# Side-chain swaps in a minibinder for YerC/YecD

The target is the bacterial TrpR-related protein YerC/YecD, or possibly one domain of it: MRIDQELLEVILSIKNKDELDSFFEELFTQAELSDLSLRWKLLKDLHAGMTQRKIAEKYGISLCKITRGSKVLKKNGSVALKVLDSMN

The starting minibinder has 71 residues: GAAEIAAGFDFLRAAYEKYKNKGPRGREVADLAEMFYNYAKDEEGKMSPDEYEEFMEQAVKETQAMIKAFQ

Co-folded model of the target and the binder:
Amino acid sequence: MRIDQELLEVILSIKNKDELDSFFEELFTQAELSDLSLRWKLLKDLHAGMTQRKIAEKYGISLCKITRGSKVLKKNGSVALKVLDSMN
Amino acid sequence: GAAEIAAGFDFLRAAYEKYKNKGPRGREVADLAEMFYNYAKDEEGKMSPDEYEEFMEQAVKETQAMIKAFQ
């Protein structure tokens, strides 16, 4: 399922970091924001080669979340992987 | 060991088959079981034996918890 395209264009239009952060805080609950942030940290640690066991210990999160993150990085044409590769 | 891994695959397959047609909540169980099954298949030989066994054990445990919540 694709994100609402108008919403996507709005996100792309907000160039100020503090304004974008505020917009996300208006759209999401604190729990949802925490989960979103955690998904990004998880992807970084997976990309760096951290084992799933170490990640589970580090964040205290389910194997389901870690496995889903691993699949994101392994899919063909992964944008998350391209971004992480560009960051070194 | 090998017997424990085989039992894990059997459990995940059975959970998928049992819950795939039991509405949206049952489908959540089936989707989780399928994801773990396929991931474990793809990762065979790529984890240390201890890590692989631990992964399977935890995957079964999380699937069982979701089944319990379904009931």
């Amino acid at each position: 399922m694709r994100i609402d395209q108008e919403l996507l264009e709005v996100i792309l239009s907000i160039k100020n970091k503090d304004e974008l952060d505020s917009f996300f805080e208006e759209l999401f609950t604190q729990a949802e924001l925490s989960d979103l942030s955690l998904r990004w940290k998880l992807l970084k640690d997976l990309h760096a080669g951290m084992t799933q066991r170490k990640i589970a210990e580090k964040y205290g999160i389910s194997l389901c979340k870690i496995t889903r993150g691993s699949k994101v990085l392994k899919k063909n044409g992964s944008v998350a992987l391209k971004v992480l590769d560009s960051m070194n | 060991g090998a017997a424990e891994i085989a039992a894990g695959f059997d459990f995940l397959r059975a959970a998928y088959e049992k819950y795939k047609n039991k509405g949206p909540r049952g489908r959540e169980v089936a989707d989780l079981a399928e994801m773990f099954y396929n991931y474990a298949k793809d990762e065979e030989g790529k984890m240390s034996p201890d890590e692989y066994e631990e992964f399977m054990e935890q995957a079964v445990k999380e699937t069982q918890a979701m089944i319990k919540a379904f009931q």

The binder's second and third helices face a largely helical site. Target Leu63, Cys64 and Thr67 offer a packing surface, bordered by polar Gln52 and Ser70 and positively charged Arg53, Arg68, Lys71 and Lys74.

All structures and binding changes here are computed predictions, unconfirmed by measurement. Swaps are always in the binder, and each mutant is made from and compared with the incumbent, the best design so far.

## Phe36Trp

Problem: Binder Phe36, in helix 2, rests against target Leu63 and Cys64. Is binding diminished in the Phe36Trp mutant?

Solution: Yes, predicted binding is diminished. No reliable pose emerges, but the larger indole may crowd this patch.

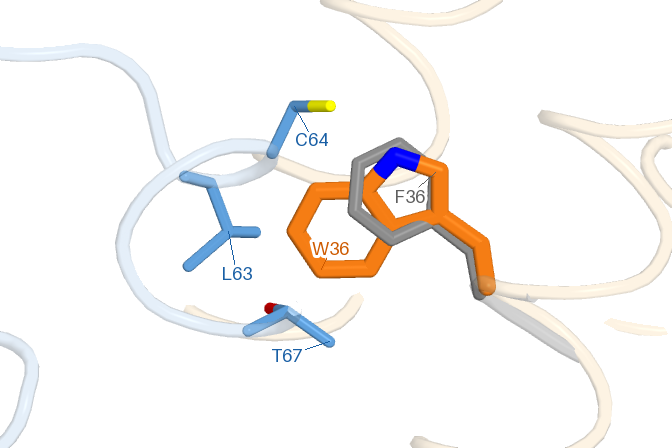
Phe36Trp is overlaid on the earlier pose, old side chain gray and new orange, with target Leu63, Cys64 and Thr67 in blue. Dashes in these pictures mark polar contacts in a single prediction; only those that persist from model to model count as bonds in the text.

## Glu43Tyr

Problem: Binder Glu43, in helix 2, forms a salt bridge with target Lys74. With Glu43Tyr as the only difference, would binding remain the same?

Solution: No, it is expected to decrease. The new contacts are uncertain, but neutral tyrosine cannot replace the charge pairing, which probably explains the loss.

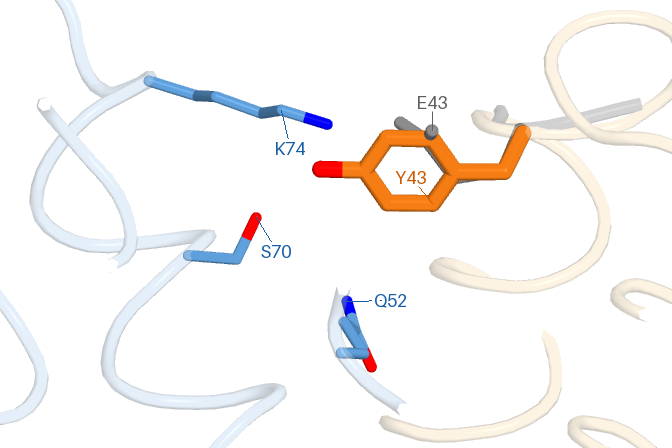
Glu43Tyr is overlaid near target Gln52, Ser70 and Lys74.

## Phe36Gln, Tyr39Pro and Glu54Lys

Problem: Binder Phe36 covers target Leu63 and Cys64, Tyr39 hydrogen-bonds to target Gln52 and Ser70, and Glu54 pairs with target Arg53. What do these swaps do to affinity?

Solution: They reduce predicted affinity and leave the pose unresolved. Proline may distort helix 2, glutamine is less hydrophobic, and lysine could repel target Arg53.

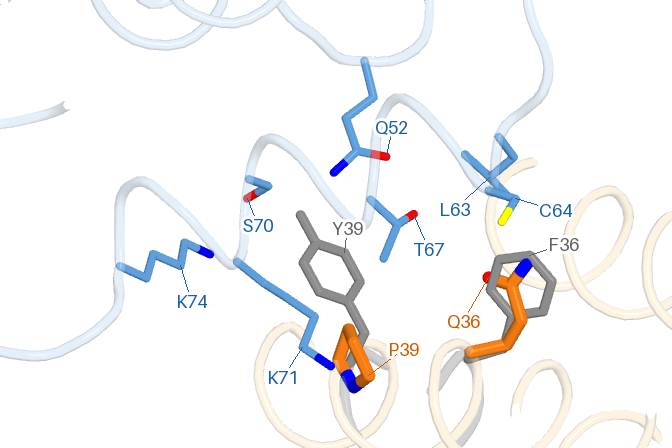
Tyr39Pro and Phe36Gln are overlaid near target Gln52, Leu63 and Thr67.

## Tyr39Arg, Glu43Lys and Phe55Asp

Problem: Binder Tyr39 lies against target Thr67, Ser70 and Lys71, Glu43 pairs with target Lys74, and Phe55 touches target Leu63. Should this mutant be a priority?

Solution: No, predicted binding falls. The placement is uncertain, but positive charges near target lysines and a carboxylate beside a leucine are all plausible liabilities.

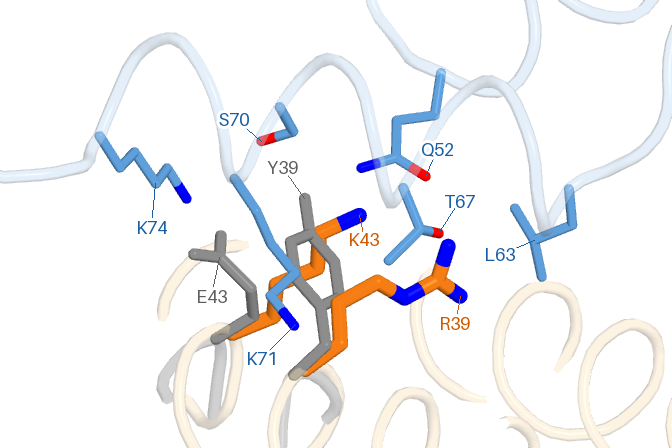
Tyr39Arg and Glu43Lys are overlaid near target Thr67, Lys71 and Lys74.

## Glu54Asp

Problem: Binder Glu54, in helix 3, makes a salt bridge to target Arg53. Does the Glu54Asp mutant bind less or more avidly than the incumbent?

Solution: About equally, by prediction, so the swap is not kept. Without a dependable pose, it is unclear whether the shorter acid preserves the bridge or the bridge matters little.

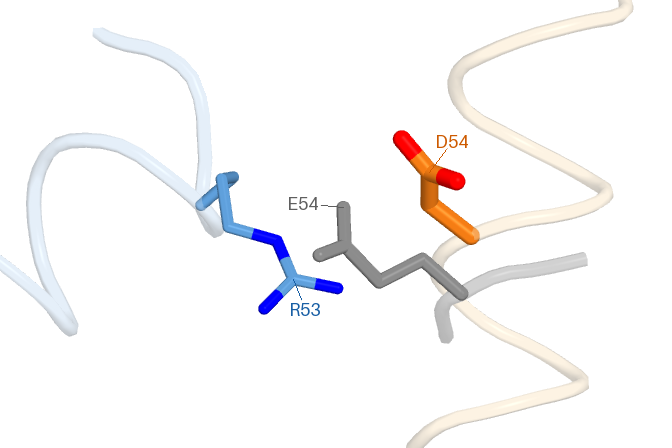
Glu54Asp appears with target Arg53.

## Glu43Ala, Glu51Asp and Phe55Met

Problem: Binder Glu43 pairs with target Lys74, Glu51 grazes target Thr51, and Phe55 meets target Leu63. True or false: these swaps cost some binding.

Solution: True, the prediction shows a loss, with no settled pose. Alanine's inability to form a salt bridge is one possible cause, although the helix 3 swaps may contribute.

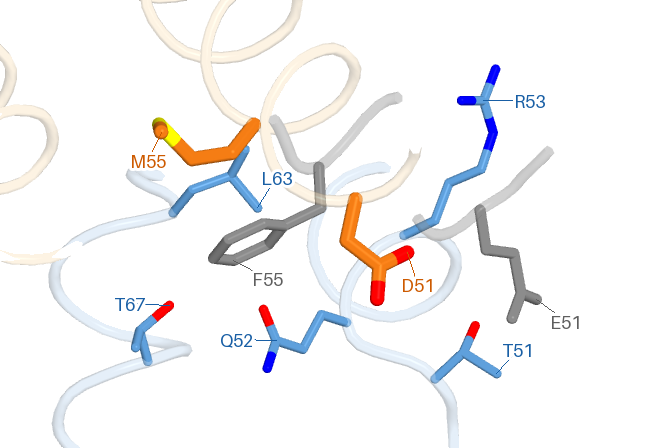
Phe55Met and Glu51Asp appear with target Thr51, Arg53 and Leu63.

## Val29Ile, Phe36Thr and Tyr39Phe

Problem: In binder helix 2, Val29 has no lasting target contact, Phe36 covers target Leu63 and Cys64, and Tyr39 hydrogen-bonds to target Gln52 and Ser70. Is binding diminished in this mutant?

Solution: Yes, computed binding is weaker. The geometry is uncertain, but threonine offers less packing surface and phenylalanine lacks the hydrogen-bonding hydroxyl; either could matter.

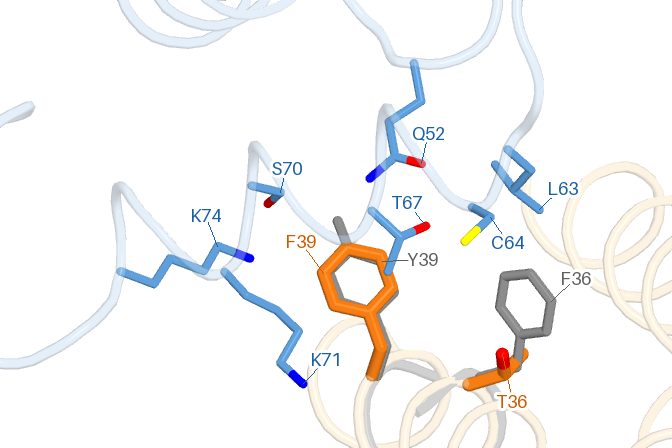
Tyr39Phe and Phe36Thr are overlaid near target Gln52, Leu63 and Ser70.

## Leu32Phe and Glu43Lys

Problem: Binder Leu32, in helix 2, touches target Cys64, while Glu43 pairs with target Lys74. With only these swaps, would binding stay the same?

Solution: No, it is predicted to decrease, and no trustworthy pose results. Repulsion from target Lys74 or crowding by the new ring could be responsible.

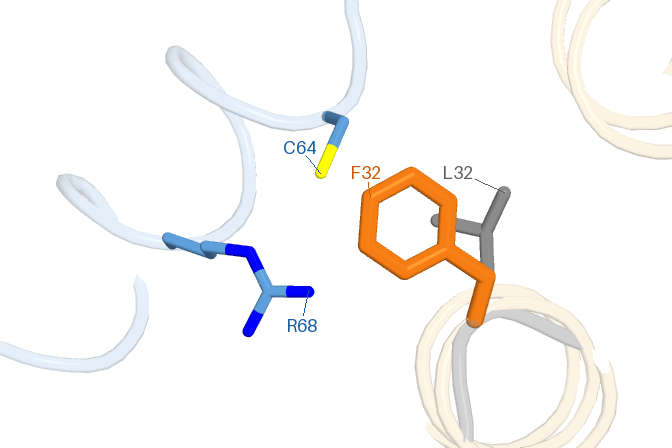
Leu32Phe is overlaid near target Cys64 and Arg68.

## Glu62Asp

Problem: Binder Glu62, in helix 3, sits against target Ser62 and Leu63 and hydrogen-bonds to the backbone of target Leu63 and Cys64. What does Glu62Asp do to affinity?

Solution: It lowers modelled affinity. The pose is unresolved, but since the charge is unchanged, aspartate is probably too short to reach that backbone well.

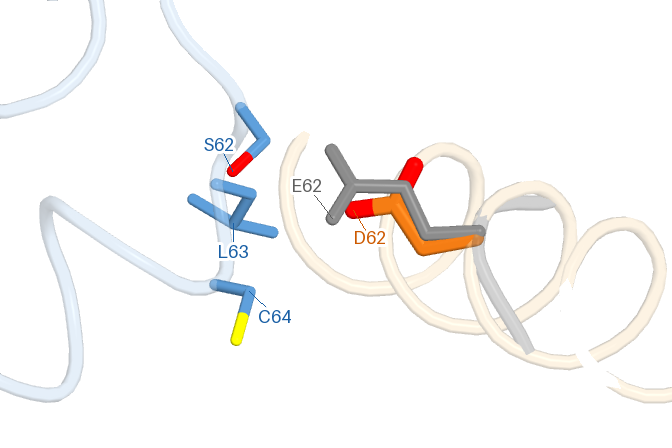
Glu62Asp is overlaid near target Ser62, Leu63 and Cys64.

## Glu43Asn, Phe55Leu and Gln58Ile

Problem: Binder Glu43 bridges to target Lys74, while Phe55 and Gln58 in helix 3 contact target Leu63. Does this mutant deserve priority?

Solution: No, expected binding falls, and its contacts cannot be assigned. Losing the charge at position 43 would fit earlier results, but no swap is isolated here.

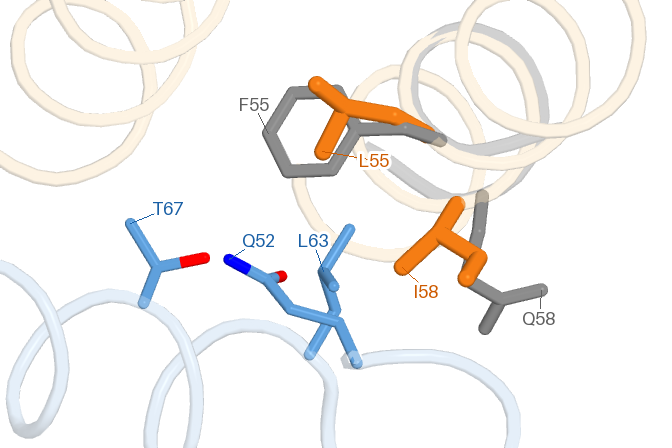
Phe55Leu and Gln58Ile are overlaid near target Gln52, Leu63 and Thr67.

## Glu62Pro

Problem: Binder Glu62 hydrogen-bonds to the backbone of target Leu63 and Cys64. Does the Glu62Pro mutant bind less or more avidly?

Solution: Less avidly, by prediction, so the starting design remains the incumbent. No clear pose emerges, but proline lacks the carboxylate and may also kink helix 3.

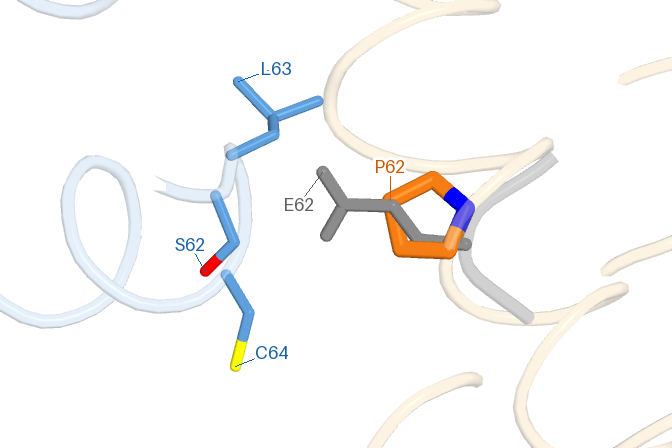
Glu62Pro is overlaid near target Ser62, Leu63 and Cys64.

## Tyr39His and Glu54Trp

Problem: Binder Tyr39 contacts target Gln52, Thr67, Ser70 and Lys71, while Glu54 pairs with target Arg53. True or false: these swaps sacrifice binding.

Solution: False. Predicted binding rises greatly, and this mutant becomes the incumbent. Binder His39 keeps the hydrogen bond to target Gln52 and the contact with Thr67, while Trp54 spreads across target Gln52, Arg53, Ala56 and Leu63. Binder Phe36 now reaches target Thr67 and Glu51 settles against target Thr51, though Gln58 leaves target Leu63.

The broad indole plausibly buries enough surface to outweigh the lost salt bridge, but its contribution cannot be separated from histidine's.

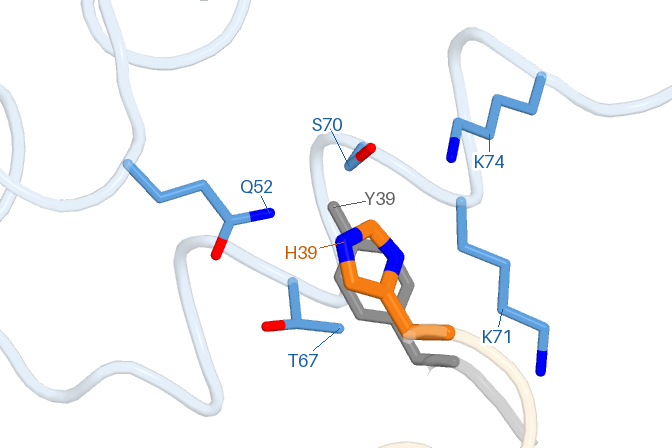
Tyr39His appears with target Gln52, Thr67, Ser70 and Lys71.

## Glu43Gln, Phe55Tyr and Glu62Trp

Problem: Binder Glu43 pairs with target Lys74, Phe55 touches target Gln52 and Leu63, and Glu62 holds the backbone of target Leu63 and Cys64. Do these swaps diminish binding?

Solution: Yes, predicted binding drops sharply, with no reliable pose. Removing both carboxylates may undo separate polar anchors, and the larger rings may fit poorly.

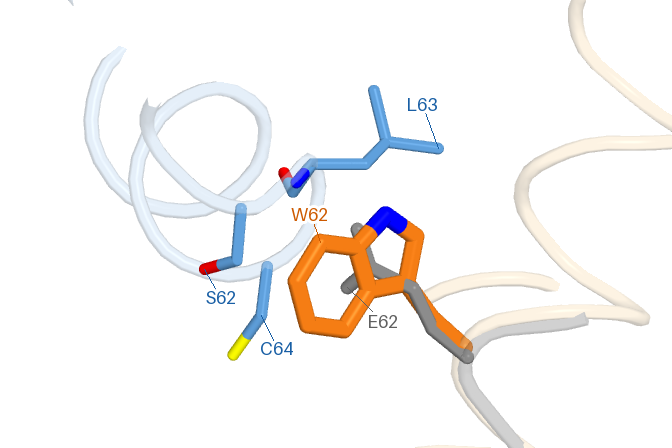
Glu62Trp is overlaid near target Ser62, Leu63 and Cys64.

## Leu32Tyr

Problem: Binder Leu32 rests on target Cys64. If Leu32Tyr were the only change, would binding hold steady?

Solution: No, a large decrease is predicted. Tyrosine still touches target Cys64, so the contacts do not explain the loss. A compact aliphatic side chain may simply fit better than a ring with a polar tip.

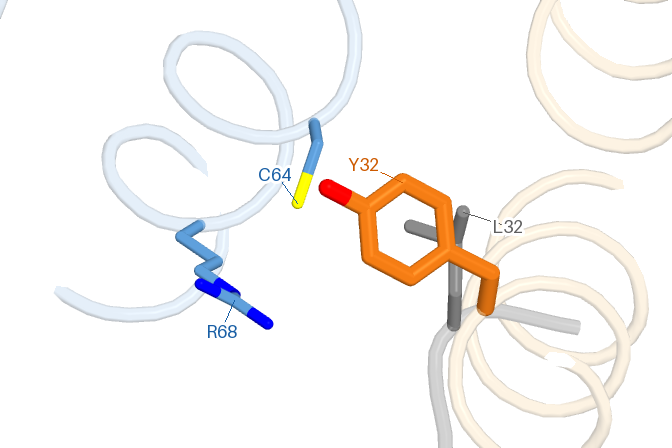
Leu32Tyr appears with target Cys64 and Arg68.

## Leu32Phe and Glu62Thr

Problem: Binder Leu32 meets target Cys64, and Glu62 hydrogen-bonds to the backbone of target Leu63 and Cys64. How do these swaps affect affinity?

Solution: They greatly reduce computed affinity. Binder Phe32 touches target Cys64 and Arg68, but Thr62 only brushes target Leu63 and Cys64. Binder Glu51 gains a hydrogen bond to the backbone of target Gln52, Gln58 regains target Leu63, and Phe36 loses target Thr67. The missing hydrogen bonds at position 62 are a likely cause, though the ring at 32 may also hurt.

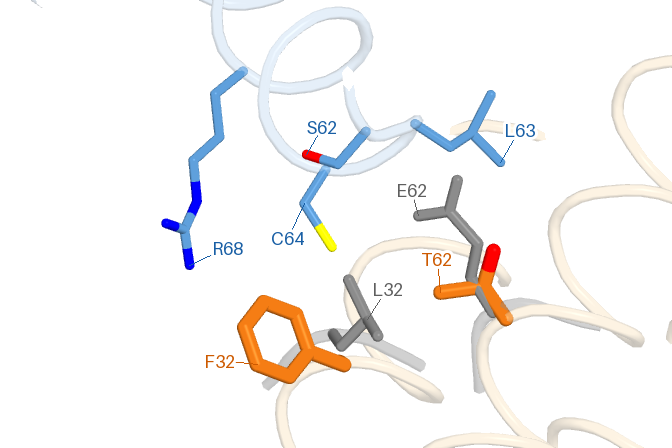
Glu62Thr and Leu32Phe appear with target Ser62, Leu63, Cys64 and Arg68.

## Met35Asp, Asp42Glu and Phe55Leu

Problem: In binder helix 2, Met35 lies across target Cys64, Thr67 and Arg68, and Asp42 grazes target Lys74. Binder Phe55 touches target Gln52 and Leu63. Should this mutant be prioritized?

Solution: Yes, predicted binding rises, and all three swaps enter the incumbent. Binder Asp35 forms a salt bridge with target Lys71, Glu42 rests against target Lys74, and Leu55 still touches target Leu63. Binder Glu43 adds a hydrogen bond to target Gln52 and Gln58 returns to target Leu63, while Phe36 loses target Thr67. Glutamate's longer reach or leucine's smaller bulk might help, but this mutant cannot apportion the credit.

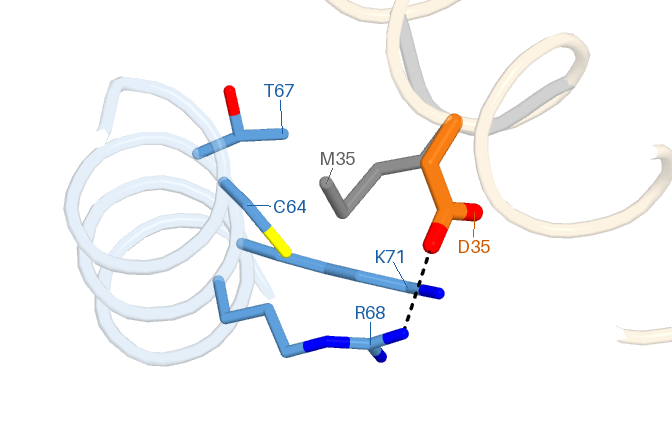
Met35Asp appears with target Cys64, Thr67, Arg68 and Lys71.

## Phe36Tyr, Trp54Tyr and Glu62Leu

Problem: Binder Phe36 and Glu62 both engage target Leu63 and Cys64, while Trp54 covers target Gln52, Arg53, Ala56 and Leu63. Does this mutant bind less or more avidly?

Solution: Far less avidly, by prediction, and its placement is uncertain. Leucine's side chain cannot hydrogen-bond, the smaller ring at 54 may cover less surface, and a hydroxyl at 36 may be costly to bury.

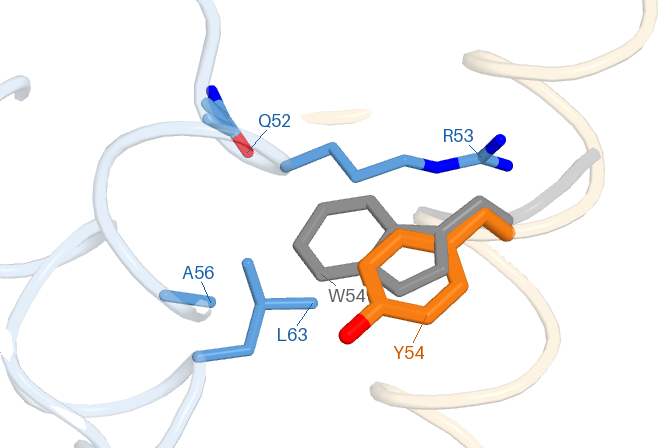
Trp54Tyr appears with target Gln52, Arg53, Ala56 and Leu63.

## Asp35Met

Problem: Binder Asp35 forms a salt bridge with target Lys71. True or false: Asp35Met costs some binding.

Solution: False. Predicted binding improves, making this mutant the incumbent. Methionine lies along target Cys64, Thr67, Arg68 and Lys71, although binder Glu43 loses its hydrogen bond to target Gln52. Arginine and lysine have long hydrocarbon stems, so flexible nonpolar packing may be worth more here than a charge pair. The earlier gain therefore seems to come from Asp42Glu, Phe55Leu or both.

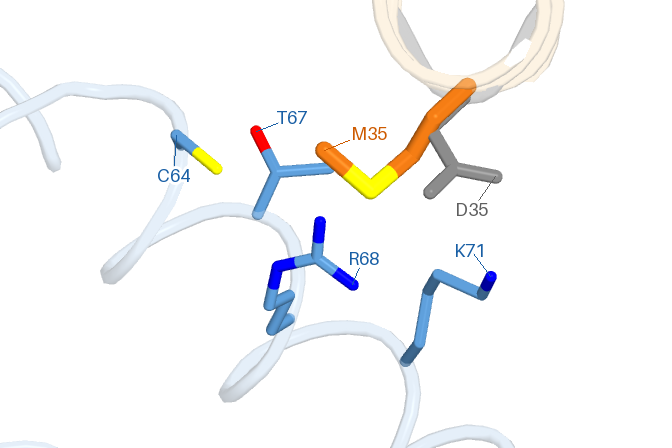
Asp35Met appears with target Cys64, Thr67, Arg68 and Lys71.

## Met47Leu and Ala59Ile

Problem: Binder Met47, in a loop, skims target Gln52, and Ala59, in helix 3, just reaches target Leu63. Is binding diminished in this mutant?

Solution: Yes, modelled binding declines, and the incumbent stays. Binder Leu47 remains marginal and Ile59 presses against target Leu63, but Glu51 loses its hydrogen bonds to the backbone of target Gln52 and Arg53. The added bulk may shift helix 3 enough to break them.

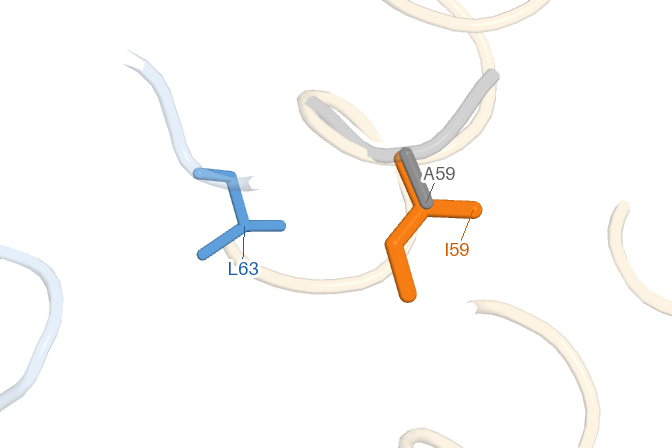
Ala59Ile appears with target Leu63.

## What this target wants from a binder

The best design is the Asp35Met mutant, predicted to bind far better than the start, from which it differs by Tyr39His, Asp42Glu, Glu54Trp and Phe55Leu.

Its sequence is: GAAEIAAGFDFLRAAYEKYKNKGPRGREVADLAEMFYNHAKEEEGKMSPDEYEWLMEQAVKETQAMIKAFQ

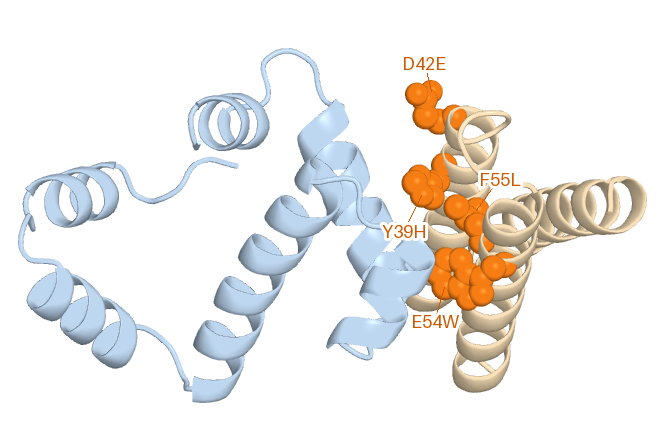
The final complex shows the target in pale blue and the binder in pale orange, with side chains that differ from the start as orange spheres.

The predictions favor nonpolar cover for target Leu63, Cys64 and Thr67, supplied by binder Leu32, Met35, Phe36 and Leu55, with Gln58 alongside. They also favor, as a pair, a broad tryptophan at 54 and a histidine at 39 that hydrogen-bonds to target Gln52.

Around this core, the preferred side chains are glutamates. Binder Glu62 and Glu51 hydrogen-bond to the target backbone, while Glu43 pairs with target Lys74 and Glu42 lies against it.

The predictions argue against shortening or replacing binder Glu62, removing the negative charge at 43, placing a ring at 32, enlarging Phe36, or trading Met35 for aspartate. Proline in the contact helices and extra bulk at 59 also look unfavorable, although the latter is tested only alongside another swap.